# Mutating a nanobody against a halobacterial reductase family protein

A loop glutamine, flanked by a threonine and a serine, marks the binding site on this target, a nitroreductase/quinone reductase family protein from Halobacteria. The binder is a 115-residue nanobody whose three variable loops are called CDR1 to CDR3. All structures and binding outcomes here are computed, not measured.

Target sequence: MSRLLRSPLHPLVSDSIMLLTFTGSKTGREYTTPVGYWVKNGHLIVTTQSPWWRNLKGGQPVSMQVQGQHREGIATPHPDPEDATQYIKEFIDRHGTDATRRLGIRIRGDREPTLDELEAGVEGTVVIDIELTDDKPPVR

Starting nanobody: QVQLQESGGGLVQPGGSLRLSCAASGSIDSPDFMGWYRQPPGKQREWVATIIIDGIPFYADSVKGRFAISRDNAKNTVYLQMNDLKPEDTAVYYCNAIANLRESWGQGTQVTVSS

In silico complex, binder last:
């Protein structure tokens, strides 16, 4: 943990990748995909533009390989663009204008993005909010 | 906008090897994630392997020990070395990259493992 956290290139990326396993709603098969995530109030927040998120409608059980541990949770998609904008704005507010650039939101200088800039930057993105349901300590 | 171009697919006998390459262009920033998915005949696309920007690899259980993913960040290129190939590895292999919350996909390259 400490070596990756001290790297100037990827302090957020190195701590933000996990394997997410979910069940296909039509096939009944398990599918695994790598995803980026961040932590919000003990939940794991994931973004995607891929249609697999539809398998999670209504909040569905998932399993994860995160920080070397097997974890279980309920994943709830938020396909409303207003929800995506709010989640990502909170992320930017916590991590500063550097996070704006990492999200591909191009603005001049170190200022807060306008609402239009933020909405353009998150277009097509669905946020998935994962509540951990196992009896293990929170993910940090 | 990242554009992805795969190469290296082909026909190989069981037990053989292939090396896939995927070059990313159209963006100055190196992708956070680069990797490979595959779509077997008549099945849905499934994840194979991913490598993140600092070089840490991840593999699906079905390919662990047989496939090796690597990347060259200076060339924005990801490689998949596939060894000990089996008929069930037959699929169209797609390159995938994620940069700035955006996903990009290549057009795919056919890998056929047939005796």
């Amino acid at each position: 943990m400490s070596r990756l956290l001290r790297s100037p290139l990827h302090p957020l990326v190195s701590d933000s990748i996990m394997l997410l396993t979910f069940t296909g709603s039509k096939t009944g098969r398990e599918y695994t995909t790598p995803v980026g995530y961040w932590v919000k109030n003990g939940h794991l927040i994931v973004t995607t533009q891929s249609p697999w998120w539809r398998n999670l409608k209504g909040g569905q059980p998932v399993s994860m390989q995160v920080q070397g541990q097997h974890r279980e949770g309920i994943a709830t998609p938020h396909p409303d663009p207003e929800d995506a904008t709010q989640y990502i704005k909170e992320f930017i507010d916590r991590h500063g204008t550097d996070a704006t650039r990492r999200l591909g939101i191009r603005i001049r200088g170190d200022r807060e993005p306008t609402l239009d800039e933020l909405e353009a930057g998150v277009e097509g993105t669905v946020v998935i909010d994962i509540e951990l349901t196992d009896d293990k300590p929170p993910v940090r | 906008q990242v554009q992805l171009q795969e190469s290296g697919g082909g026909l190989v006998q069981p037990g053989g090897s292939l090396r896939l390459s995927c070059a990313a262009s159209g963006s100055i920033d190196s992708p956070d994630f680069m990797g490979w998915y595959r779509q077997p005949p008549g099945k849905q696309r499934e994840w194979v392997a991913t490598i993140i920007i600092d070089g840490i690899p991840f593999y699906a259980d079905s390919v662990k020990g047989r496939f090796a993913i690597s990347r060259d960040n200076a060339k924005n290129t990801v490689y998949l070395q596939m060894n000990d190939l089996k008929p069930e590895d037959t699929a169209v292999y797609y390159c995938n990259a994620i940069a700035n919350l955006r996903e990009s996909w290549g057009q795919g390259t056919q890998v056929t493992v047939s005796s």

Numbering is sequential along each chain and follows no antibody scheme. Each step mutates the best nanobody so far, called the parent sequence.

Step 1. Asp29 to Ser comes with Glu103 to Leu. Asp29, in CDR1, forms a salt bridge with target Arg106. Glu103, in CDR3, hydrogen-bonds to target Thr48 and Ser50 and, through its backbone, to Gln49. Predicted affinity is far lower than that of the parent sequence. No reliable pose emerges, and the loss of either side chain's polar contacts could be responsible.

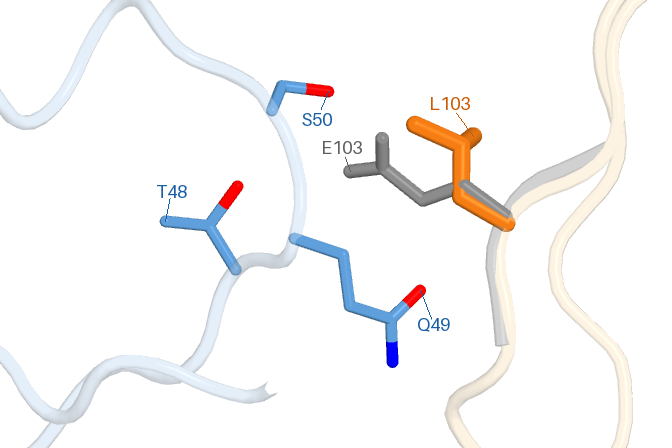
Glu103 (gray) to Leu (orange) is overlaid on the earlier pose beside target Thr48, Gln49 and Ser50 (blue). Throughout, dashed lines are the polar contacts of just the one model drawn; the text follows the consensus of the predictions, so the two can differ.

Step 2. Ile53 to Asn changes a CDR2 residue with no steady target contact, while Glu103 to Ser shortens the partner of target Thr48 and Ser50. The variant is predicted to bind far less avidly than the parent sequence. Its placement is uncertain, but serine may be too short to reach those hydroxyls.

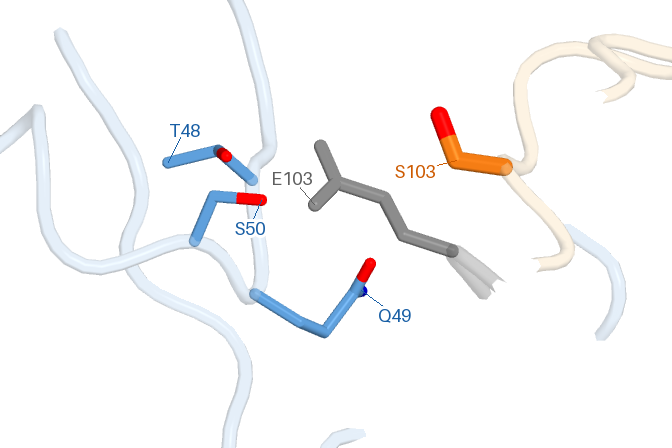
Glu103 to Ser is shown with target Thr48, Gln49 and Ser50.

Step 3. Asp29 to Asn neutralizes the partner of target Arg106, and Arg102 to Ile replaces a CDR3 residue that hydrogen-bonds to the target backbone at Ala120 and Glu123. Binding is expected to decrease. There is no dependable pose, though an isoleucine side chain cannot donate hydrogen bonds, which may contribute.

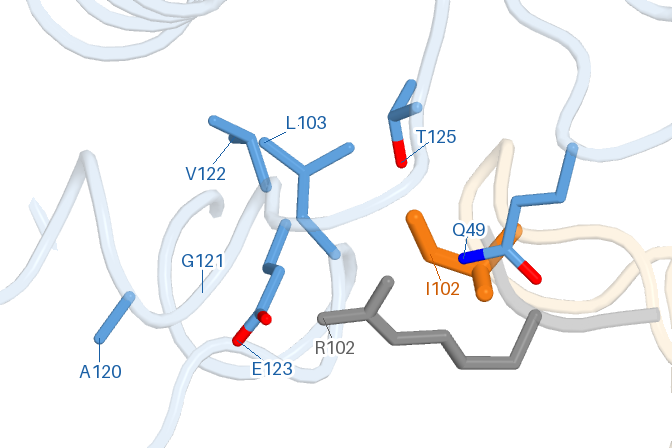
Arg102 to Ile appears with target Gln49 and Ala120 to Glu123.

Step 4. Asp54 to Tyr alters a CDR2 position without a steady partner. Following this mutation, the target is predicted to be bound about as well as by the parent sequence, which is retained. The pose shifts and the tyrosine grazes target Leu4, Ser7 and His10, probably too lightly to matter.

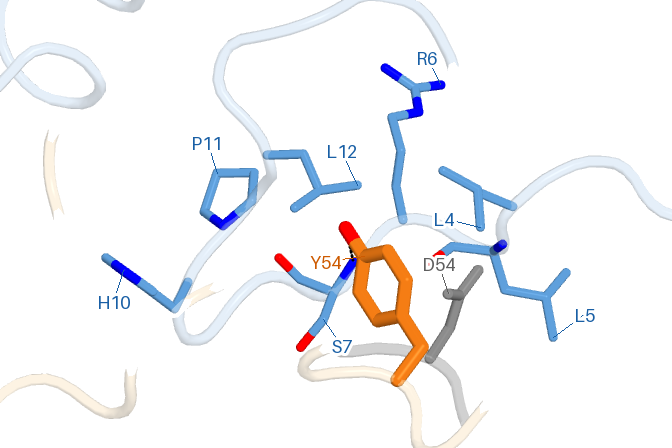
Asp54 to Tyr is shown with target Leu4, Ser7 and His10.

Step 5. Phe33 to Trp enlarges a CDR1 ring resting on target Ile17 and Pro34, while Glu103 to Lys reverses the charge facing target Thr48 and Ser50. Together they are predicted to be detrimental to binding. The variant cannot be placed reliably. Lysine's inability to accept the hydroxyls' hydrogen bonds is one possible cause.

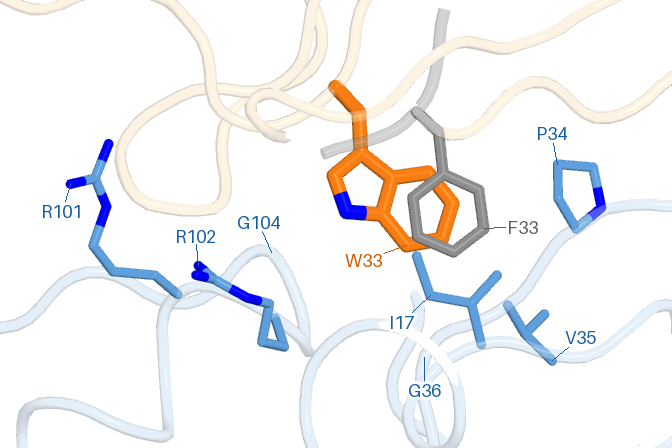
Phe33 to Trp appears with target Ile17, Pro34, Val35 and Gly36.

Step 6. Phe58 to Tyr adds a hydroxyl to a CDR2 ring lying against target Ile17, and Glu103 to Pro replaces the residue bonded to target Thr48, Gln49 and Ser50. Computed affinity is far lower. The pose is unresolved, but proline lacks both a carboxylate and a backbone NH, so it probably suits this polar patch poorly.

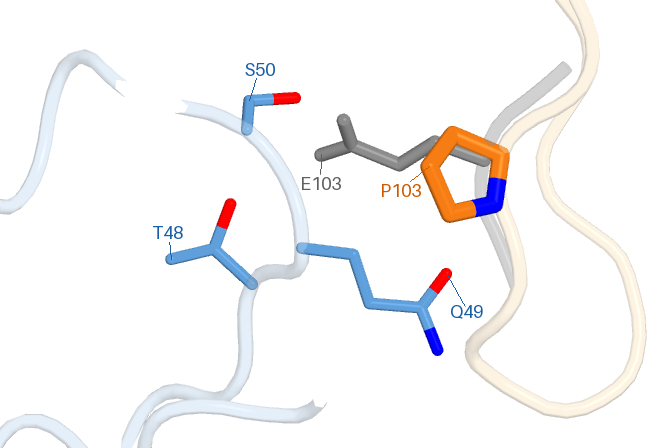
Glu103 to Pro is shown with target Thr48, Gln49 and Ser50.

Step 7. Phe33 to Val shrinks the side chain on target Ile17 and Pro34, while Asn100 to Leu changes a CDR3 residue touching target Gly104. The variant is expected to bind about as well as the parent sequence, which stays. In a shifted pose, Val33 keeps only Ile17, and Leu100 meets target Phe91 and Leu103. New hydrophobic packing may offset what the smaller valine gives up.

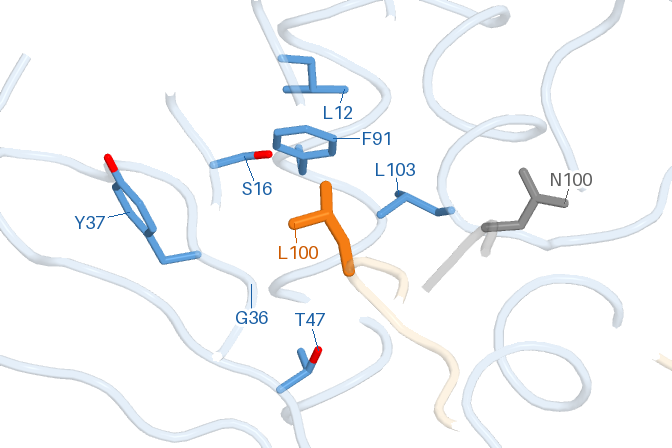
Asn100 to Leu appears with target Phe91 and Leu103, the old binder overlaid on the new pose.

Step 8. Ile53 to Tyr accompanies Leu101 to Glu. Ile53 has no steady partner, whereas Leu101, in CDR3, rests on target Leu103 and hydrogen-bonds through its backbone to target Gln49. Binding is expected to fall sharply. No trustworthy pose results, though a charge beside the target's leucine is plausibly costly.

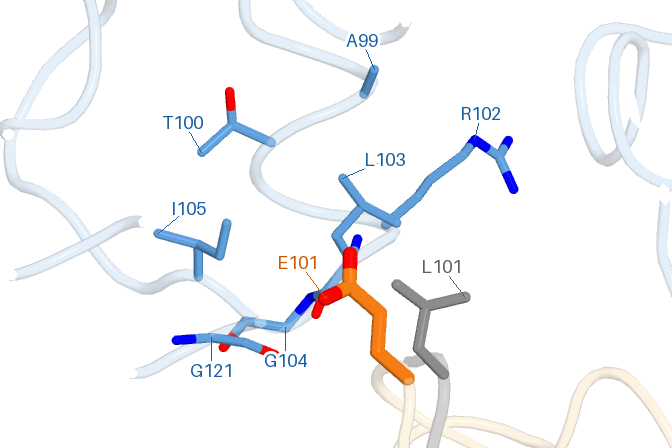
Leu101 to Glu is overlaid on the earlier pose near target Leu103, Gly104 and Ile105.

Step 9. Leu101 to Arg, alone, places a positive charge at that same contact with target Leu103. The target is predicted to be bound far worse than by the parent sequence. Although the pose is uncertain, this isolates position 101 and suggests that it needs a nonpolar side chain.

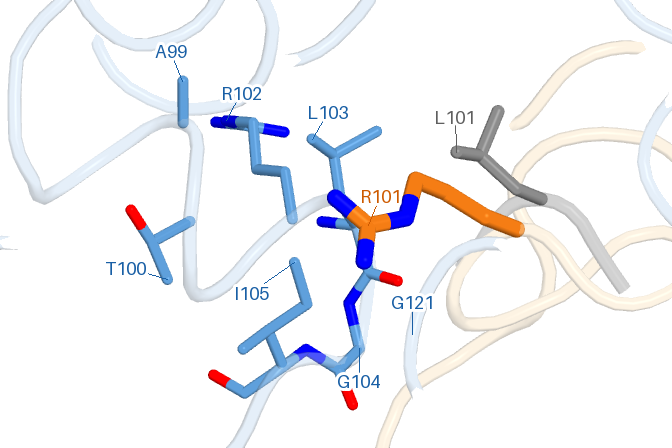
Leu101 to Arg is overlaid on the earlier pose near target Leu103, Gly104 and Ile105.

Step 10. Asp32 to Phe changes a CDR1 residue with no steady contact, and Glu103 to Ile makes the partner of target Thr48 and Ser50 nonpolar. The pair is predicted to be highly detrimental to binding. No clear pose is found, but isoleucine would presumably leave those hydroxyls without their acceptor.

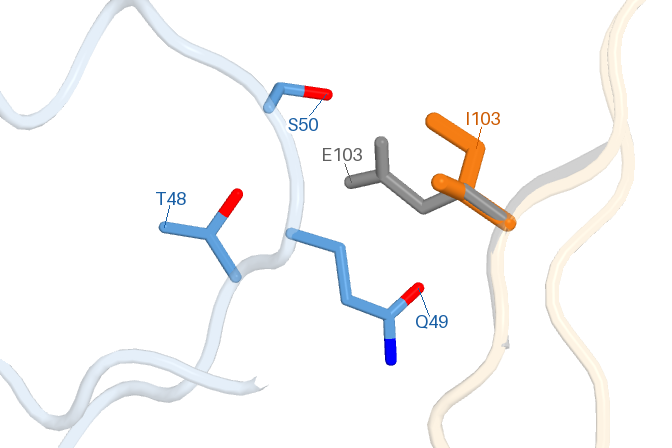
Glu103 to Ile is overlaid on the earlier pose beside target Thr48, Gln49 and Ser50.

Step 11. Ile52 to Pro alters a CDR2 residue that brushes target Ile17, while Glu103 to Tyr replaces the carboxylate at target Thr48 and Ser50 with a phenol. Modelled affinity is far lower, and the placement is again unreliable. Tyrosine may fit the polar patch badly, or proline may distort CDR2.

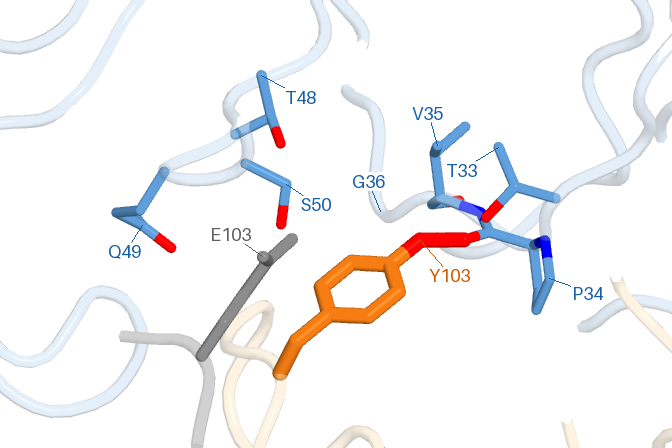
Glu103 to Tyr appears with target Thr33 to Gly36 and Thr48 to Ser50.

Step 12. Phe33 to Trp and Asn100 to Tyr enlarge two side chains, the first touching target Ile17 and Pro34, the second target Gly104. The variant is predicted to bind more avidly and becomes the parent sequence. The pose shifts, with Trp33 adding target Leu12, Val35 and Gly36 to the old contacts and Tyr100 adding target Arg102 and Leu103. Binder Glu103 also settles against target Gln49. The larger aromatics probably cover more surface, though neither can be credited alone.

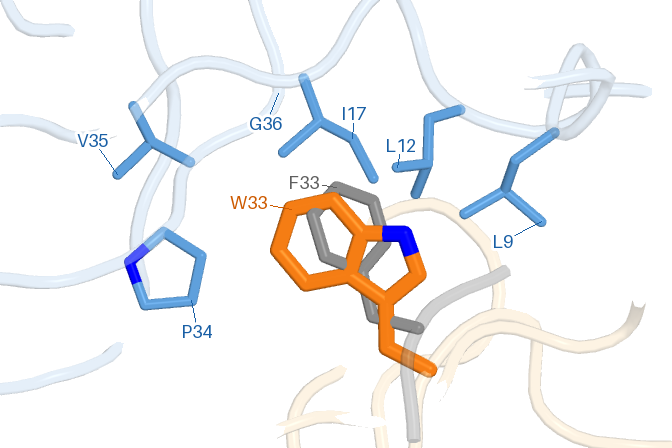
Phe33 to Trp is shown with target Leu12, Ile17 and Pro34 to Gly36.

Step 13. Phe58 to Tyr modifies a ring that now only skims target Leu4. Binding is expected to stay about level, and the mutation is not kept. Tyr58 lies against target Ile17, as phenylalanine does in the starting design, so the hydroxyl seems to add little.

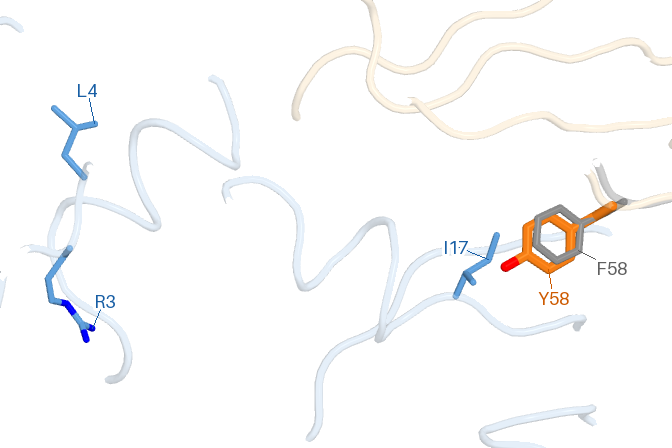
Phe58 to Tyr appears with target Arg3, Leu4 and Ile17.

Step 14. Glu103 to Pro, alone, replaces the residue hydrogen-bonded to target Thr48, Gln49 and Ser50. The target is predicted to be bound worse than by the parent sequence. Proline still touches Gln49 but makes none of those bonds, which suggests that they matter and fits every earlier replacement of this glutamate.

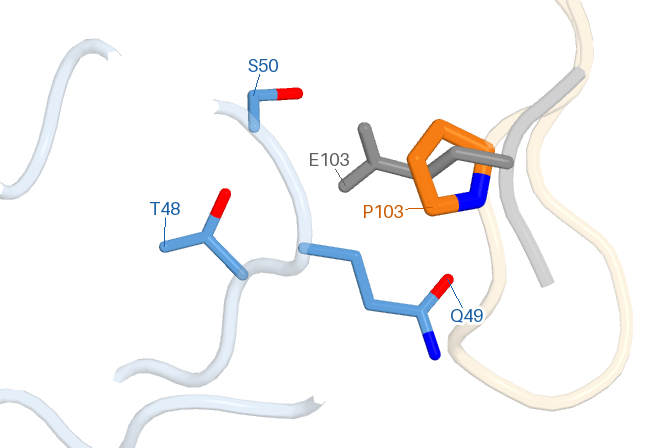
Glu103 to Pro is drawn beside target Thr48, Gln49 and Ser50.

Step 15. Asp32 to Glu lengthens a side chain now resting on target Leu12, and Ile98 to Leu reshapes a CDR3 residue with no steady contact. These mutations are predicted to be detrimental to binding. In a shifted pose, Glu32 has no steady partner and Leu98 grazes target Gly36. Binder Leu101 gains target Trp38 and Phe91, but binder Trp33, Tyr100 and Glu103 lose packing against target Gly36, Gly104 and Gln49, respectively. The losses may outweigh the gains.

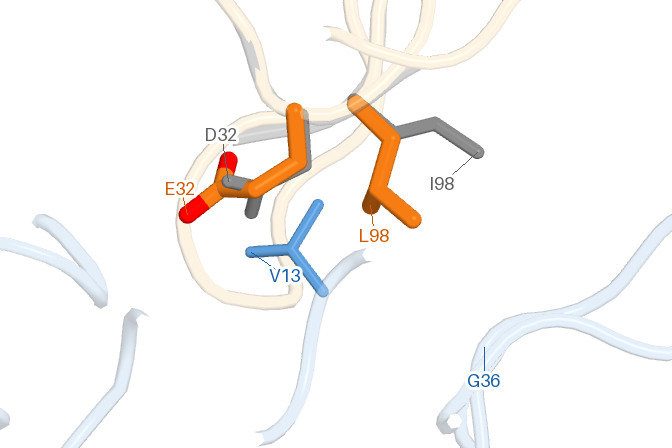
Asp32 to Glu and Ile98 to Leu appear with target Val13 and Gly36, the old binder overlaid on the new pose.

Step 16. Leu101 to Pro changes a residue that now contacts target Thr47, Ile88, Leu103 and Val122, with a backbone hydrogen bond to Gln49. Predicted affinity is far higher, and this variant becomes the parent sequence. Pro101 keeps that bond and sits against target Phe91 and Leu103. As the pose shifts, binder Asp32 gains a salt bridge to target Arg102, binder Gln44 a hydrogen bond to target Asn55, and binder Tyr100 a contact with target Val13. Binder Trp33 leaves target Pro34, and Tyr100 loses its packing against target Arg102 and Leu103. Proline may stiffen CDR3 in a useful shape while keeping the position nonpolar.

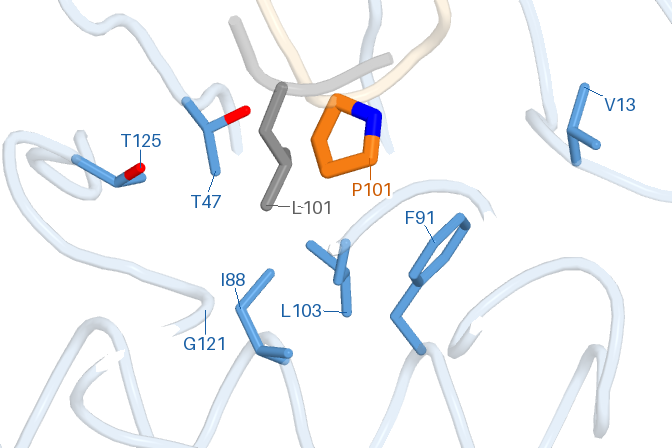
Leu101 to Pro is shown with target Thr47, Ile88, Phe91 and Leu103.

Step 17. Thr50 to Pro alters a CDR2 residue on target Pro34, while Arg102 to Tyr replaces the side chain now bonded to the target backbone at Leu103 and Gly121. The variant is predicted to bind far less avidly. The pose shifts, Pro50 has no steady contact, and Tyr102 lies against target Gln49 without arginine's bonds. Binder Trp33 and Tyr37 gain target Pro34 but lose, respectively, packing against target Val35 and a hydrogen bond to target Thr33. Binder Glu46 also leaves target Tyr31. Lost hydrogen bonds or a backbone strained by proline could explain the drop.

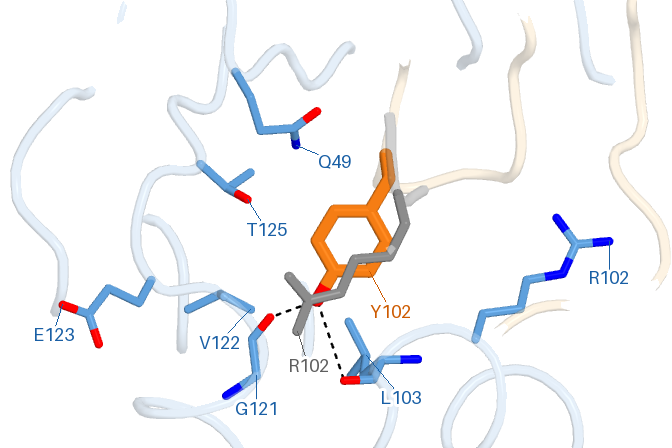
Arg102 to Tyr appears with target Gln49, Leu103 and Gly121.

The best design overall comes from step 16 and carries Phe33 to Trp, Asn100 to Tyr and Leu101 to Pro. It is predicted to bind far better than the starting nanobody, and its interface is modelled with confidence.

Final nanobody: QVQLQESGGGLVQPGGSLRLSCAASGSIDSPDWMGWYRQPPGKQREWVATIIIDGIPFYADSVKGRFAISRDNAKNTVYLQMNDLKPEDTAVYYCNAIAYPRESWGQGTQVTVSS

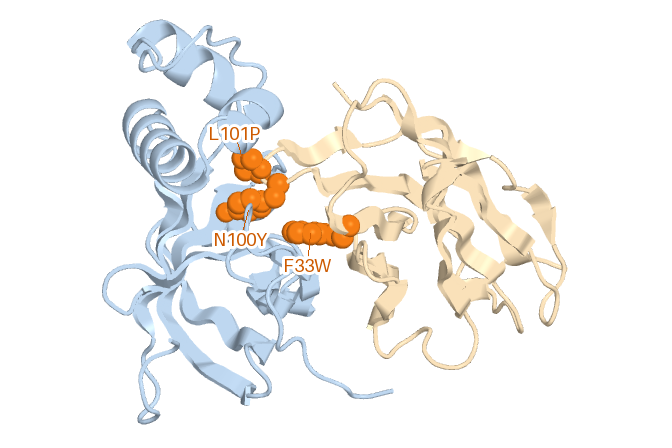
The final complex shows the target in pale blue and the binder in pale orange, with the mutated Trp33, Tyr100 and Pro101 side chains as orange spheres.

Against this target, the predictions favor a CDR3 that combines hydrogen bonding with nonpolar packing. They favor glutamate at binder position 103 for target Thr48, Gln49 and Ser50, and a nonpolar residue at 101, with proline the best tried, for target Phe91 and Leu103. Paired mutations give less direct support to arginine at 102 for the target backbone, and to large aromatics at 33 and 100. In the final model, Trp33 covers target Ile17 and Val35, while Tyr100 meets target Val13, Gly36 and Phe91 and hydrogen-bonds to Tyr87.

Binder Asp32 adds its salt bridge to target Arg102. The framework, untested by mutation, supplies Tyr37, Gln44 and Trp47 along the target strand from Tyr31 to Pro34. Tyrosine at binder position 54 or 58 makes little predicted difference. The predictions argue against a charge at binder position 101, against replacing its Glu103 and, more tentatively, against giving up its Arg102.